# An antibody Fv against a bacterial DUF2188 protein

An aspartate in a loop of the target, a bacterial DUF2188 domain-containing protein, sits ringed by hydrogen bonds from the starting antibody. Nearby, the target's strands present hydrophobic side chains.

Target: MASREQNEHKFTHWVTLPGGGRRYWLEISGRHGWYARYVKEVDATEQTTRFCQEIYNPSGELVEVHEKFPTDKGHRKVR

Starting Fv: VH: QVQLQQPGAEVVKPGASVRLSCKASGYNFTEDHMNWVKQRPGQGLEWIGNILPYSGSTNHNEKFKSKATLTADTSSSTAYMQLSSLTSDDSAVYYCARGLDRLDDDNYWGQGTTLTVSS VL: DVQMTQSPASLSVSVGETVTITCRASENIFKLLAWYQQKQGKSPQLLVYAADKLAAGVPSRFSGSGSGTQYSLKINSLQSEDFGSYYCQHGYSTPITFGSGTKLEIK

All structures and binding outcomes here come from prediction, not measurement. Numbering is sequential along each chain, and the reference is the best design so far.

## The strand surface and its neighbours

The first step is heavy-chain L103N + light-chain S93R. Leu103, in CDR-H3, rests on the target's Leu26, Ile28 and Tyr38, while Ser93, in CDR-L3, grazes its His75. Predicted affinity increases, and the pair becomes the reference. Asn103 hydrogen-bonds to Tyr38 and Arg93 lies against His75, but neither can be credited alone.

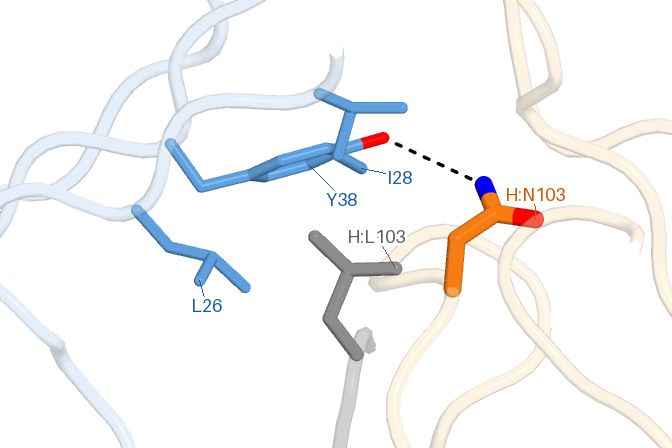
Heavy-chain L103N beside target Leu26, Ile28 and Tyr38, with the old side chain gray, the new orange and the target blue. In every panel, a dashed line is a polar contact in that particular model; some don't hold up in repeat predictions, and the text doesn't count them.

Heavy-chain L52I alters a CDR-H2 leucine touching the target's Phe69 and Thr71. The variant is predicted to bind less strongly than the reference. Isoleucine keeps both partners, but heavy-chain His33 stops packing against target Asp72, so branching nearer the backbone may disturb the fit.

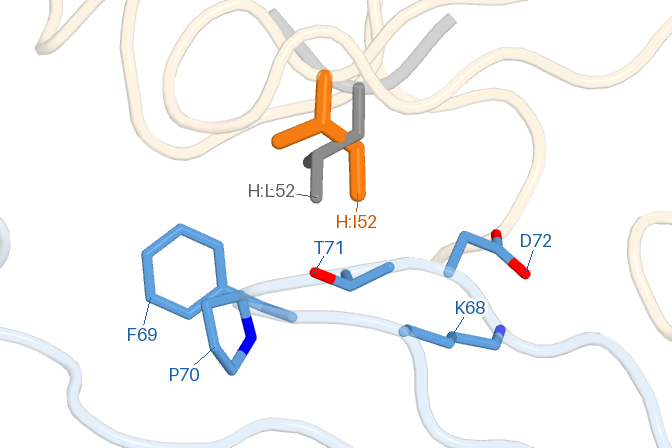
Heavy-chain L52I beside the target's Lys68 to Asp72.

Heavy-chain N103Y replaces the asparagine bonded to target Tyr38. The computed effect is favorable, and the mutation is kept. Tyrosine covers the target's Leu26, Ile28 and Tyr38, a greasy patch that probably rewards a broad ring more than a small amide.

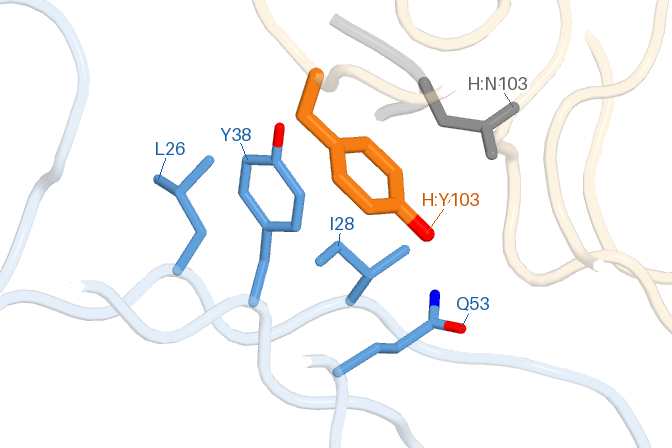
Heavy-chain N103Y with target Leu26, Ile28, Tyr38 and Gln53.

Light-chain F30S changes the CDR-L1 phenylalanine lying against the target's Gly30, Trp34, Tyr35, Ala36 and Ile55. Predicted affinity falls sharply. The variant has no reliable placement on the target, suggesting that the ring is an anchor serine cannot replace.

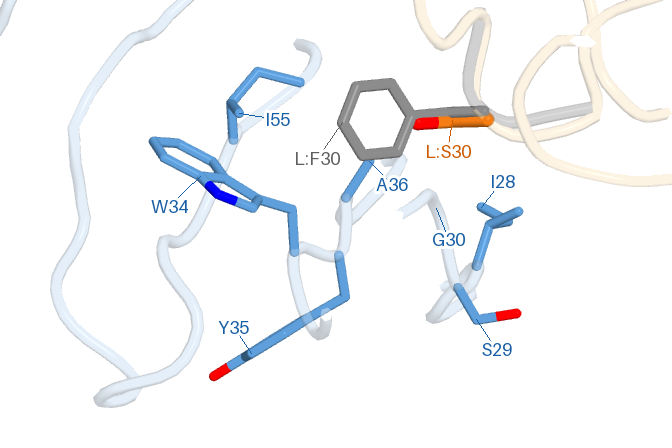
Light-chain F30S, laid onto the earlier pose, near target Gly30, Trp34, Tyr35, Ala36 and Ile55.

## CDR-H2, CDR-H3 and the light-chain loops

Heavy-chain Y54P replaces a tyrosine resting on the target's Phe69 and Pro70. The variant is expected to bind more weakly. Proline only brushes Phe69, and heavy-chain Ser57 loses its bond to the backbone of target Asp72. Lost aromatic surface and a constrained loop may both contribute.

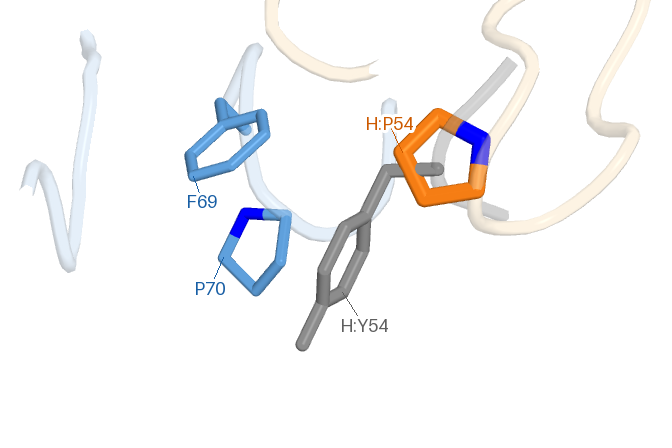
Heavy-chain Y54P beside target Phe69 and Pro70.

Heavy-chain D104E lengthens an aspartate that forms a salt bridge with target Lys10. The predicted effect is essentially null, so the reference stands. Glutamate touches Lys10 and target Tyr38, but the bridge disappears, as does the one from heavy-chain Asp106. Heavy-chain Arg102 no longer sits near the like-charged Lys10, which may offset those losses.

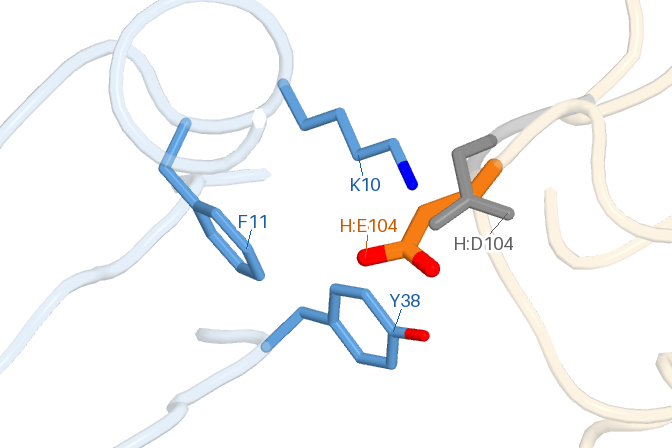
Heavy-chain D104E with target Lys10, Phe11 and Tyr38.

Next comes heavy-chain L52H + light-chain R93Q. Leu52 touches the target's Phe69 and Thr71, while Arg93, in the current reference, pairs with its Glu64 and rests on its His75. Modelled affinity drops far below the reference. No dependable pose emerges; a polar ring at a hydrophobic contact, the lost charge, or both could be responsible.

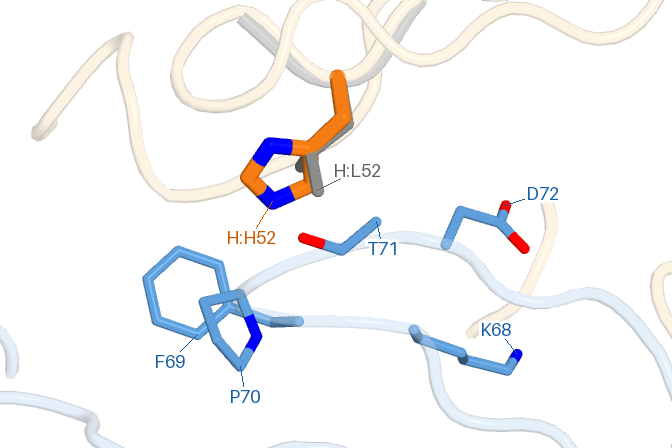
Heavy-chain L52H, laid onto the earlier pose, beside the target's Lys68 to Asp72.

Heavy-chain Y103H + D106E + light-chain N28L alters the tyrosine on the greasy patch, an aspartate paired with target Lys10, and an asparagine against target Gly30 and Arg31. The variant is predicted to bind less strongly. Glu106 keeps the salt bridge, and Leu28 meets the target's Arg31 and Trp34. His103 exchanges target Ile28 for Phe11, perhaps covering the patch less well, though the cause is not isolated.

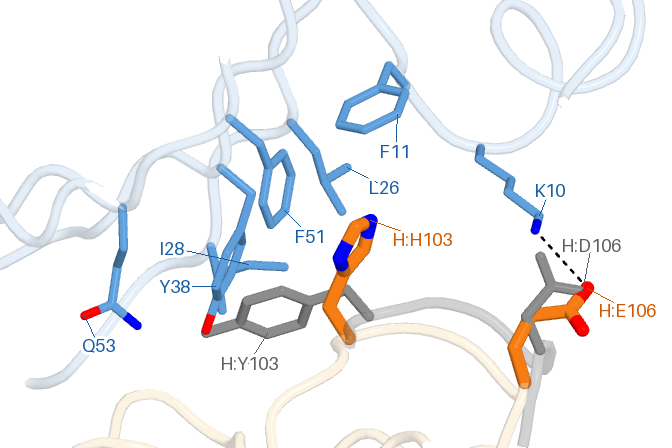
Heavy-chain Y103H + D106E near target Lys10, Phe11, Leu26, Ile28 and Tyr38.

## Around the target's Asp72 loop

Heavy-chain S57E + light-chain R93N replaces the serine bonded to the backbone of target Asp72 and the arginine paired with target Glu64. The computed effect is unfavorable. Glu57 keeps the backbone bond, but Asn93 makes no salt bridge and heavy-chain Asn59 releases Asp72. Placing one acid beside another may add to the cost.

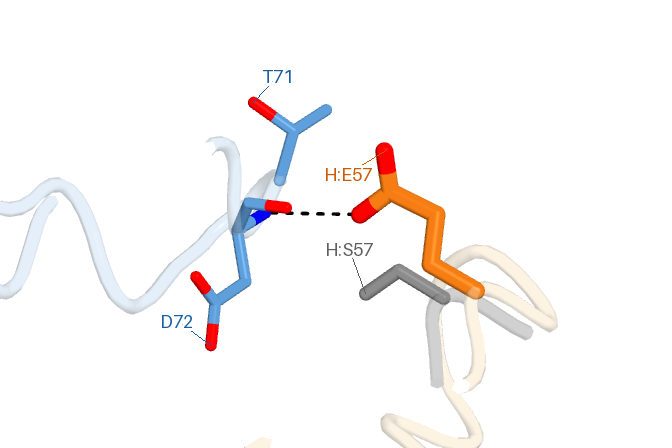
Heavy-chain S57E beside target Thr71 and Asp72.

In heavy-chain H33Y + L52I + light-chain N28G, the outgoing histidine bonds to target Asp72, the leucine touches target Phe69 and Thr71, and the asparagine meets target Gly30 and Arg31. Predicted affinity rises, and all three mutations carry forward. Tyr33 keeps the Asp72 bond and also lies against target Lys68, while Ile52 and Gly28 make only glancing contact. Since L52I alone fared worse earlier, the gain plausibly comes from its companions or the combination.

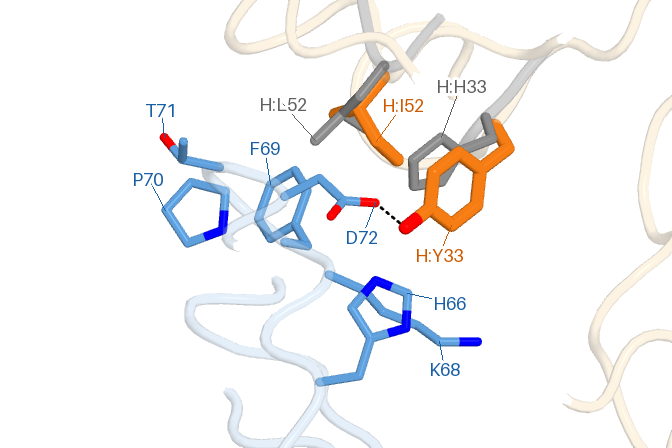
Heavy-chain H33Y + L52I with target His66 and Lys68 to Asp72.

Heavy-chain S57G removes a side chain that now both touches target Asp72 and bonds to its backbone. The variant is expected to bind far more weakly. Glycine makes no lasting contact, and its flexibility may also loosen CDR-H2.

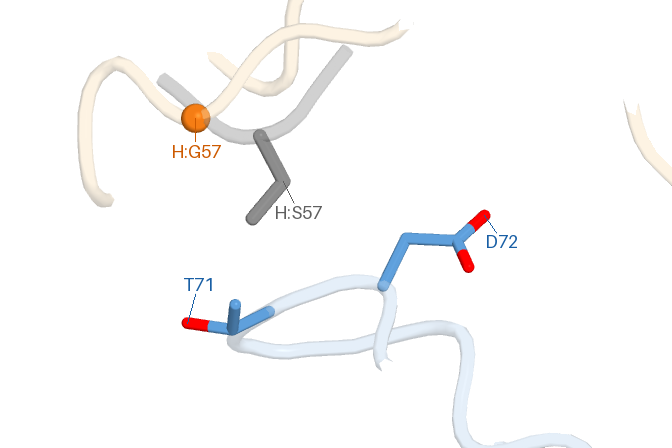
Heavy-chain S57G beside target Thr71 and Asp72.

## The Tyr38 patch and the Asp72 loop

Heavy-chain Y103L returns leucine in place of the ring on the target's Leu26, Ile28 and Tyr38. The predicted effect is unfavorable. Leucine reaches the same residues, so the contacts do not explain the loss; it may simply bury less surface.

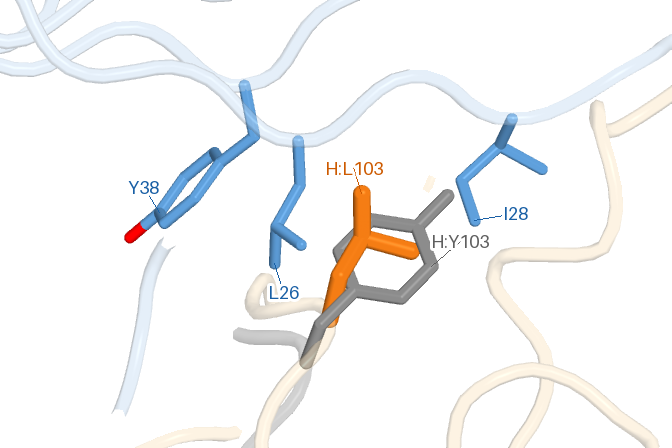
Heavy-chain Y103L against target Leu26, Ile28 and Tyr38.

Heavy-chain N59H replaces an asparagine hydrogen-bonded to target Asp72. Computed affinity decreases steeply. Histidine touches the aspartate without bonding to it, suggesting that the amide's geometry matters more than proximity.

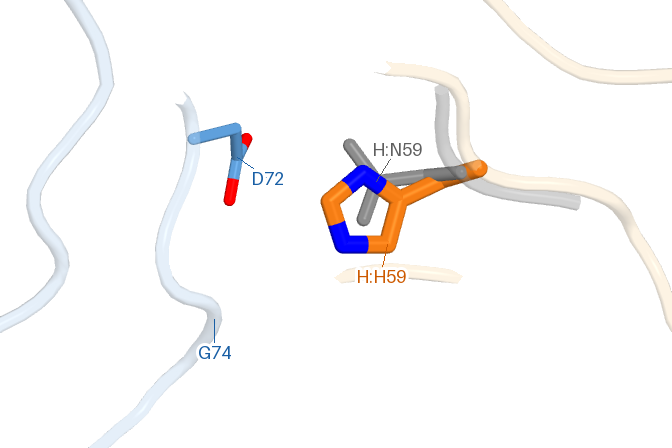
Heavy-chain N59H with target Asp72 and Gly74.

Heavy-chain Y103L + light-chain G28N changes the ring on the greasy patch and a glycine skimming target Arg31. The variant is predicted to bind much less strongly. Leu103 now has no stable contact, and Asn28 only grazes the target. The loss exceeds that of Y103L alone, implying that glycine suits light-chain position 28 better in this setting.

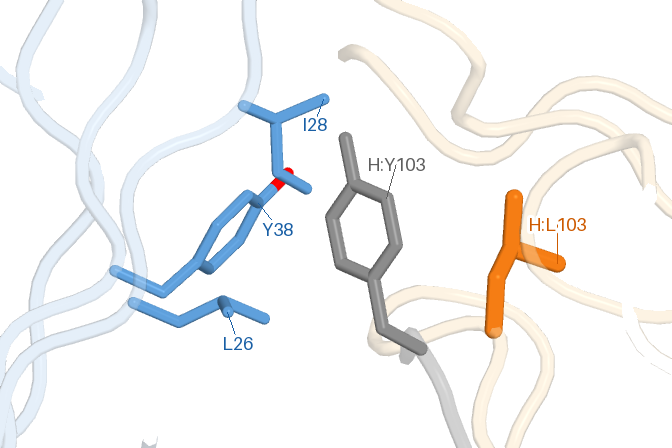
Heavy-chain Y103L, from the double mutant, near target Leu26, Ile28 and Tyr38.

Heavy-chain S57Y enlarges the serine that touches target Asp72 and bonds to its backbone. The modelled effect is unfavorable. Tyrosine retains the bond and reaches target Thr71, but heavy-chain Ser55 loses its hold on that threonine, possibly through crowding.

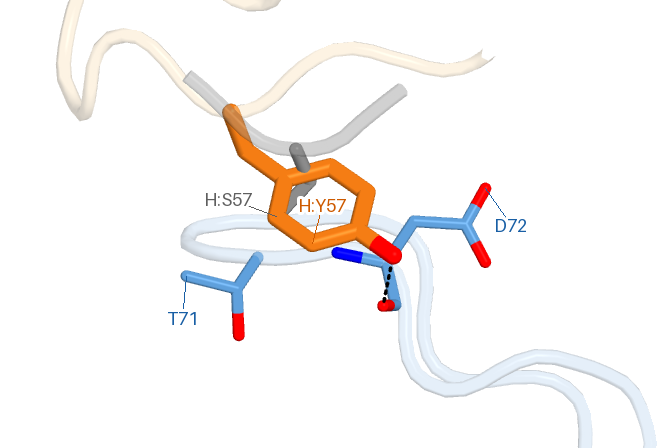
Heavy-chain S57Y beside target Thr71 and Asp72.

## What the target asks of a binder

The best design carries heavy-chain H33Y + L52I + L103Y and light-chain N28G + S93R. It is predicted to bind far better than the start, with a confidently modelled interface.

Best Fv: VH: QVQLQQPGAEVVKPGASVRLSCKASGYNFTEDYMNWVKQRPGQGLEWIGNIIPYSGSTNHNEKFKSKATLTADTSSSTAYMQLSSLTSDDSAVYYCARGLDRYDDDNYWGQGTTLTVSS VL: DVQMTQSPASLSVSVGETVTITCRASEGIFKLLAWYQQKQGKSPQLLVYAADKLAAGVPSRFSGSGSGTQYSLKINSLQSEDFGSYYCQHGYRTPITFGSGTKLEIK

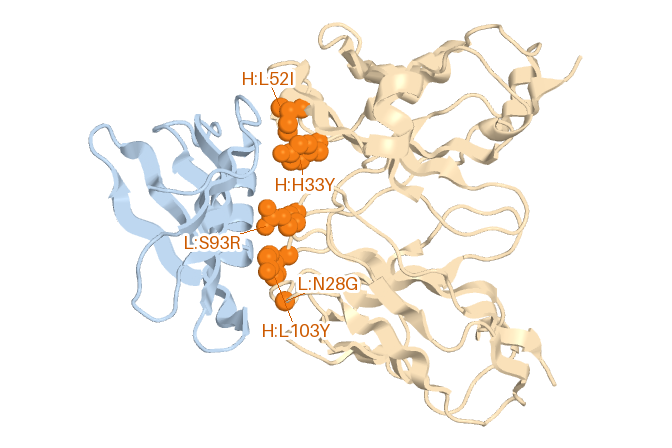
The final complex, with the target pale blue, the binder pale orange and side chains differing from the start as orange spheres.

The predictions favor aromatic rings on the target's hydrophobic surfaces: light-chain Phe30 by Trp34 and Ile55, heavy-chain Tyr103 on Leu26, Ile28 and Tyr38, and heavy-chain Tyr54 on Phe69 and Pro70. Around target Asp72, they favor compact hydrogen-bonding side chains at heavy-chain Ser57 and Asn59, joined by Tyr33.

The best design also sets light-chain Arg93 against target Glu64 and CDR-H3 aspartates against target Lys10 and Lys68, although support for individual charges is weaker and glutamate is tolerated at heavy-chain 104. The predictions argue against shrinking the rings, stripping or enlarging Ser57, and exchanging Asn59's hydrogen bond for mere contact.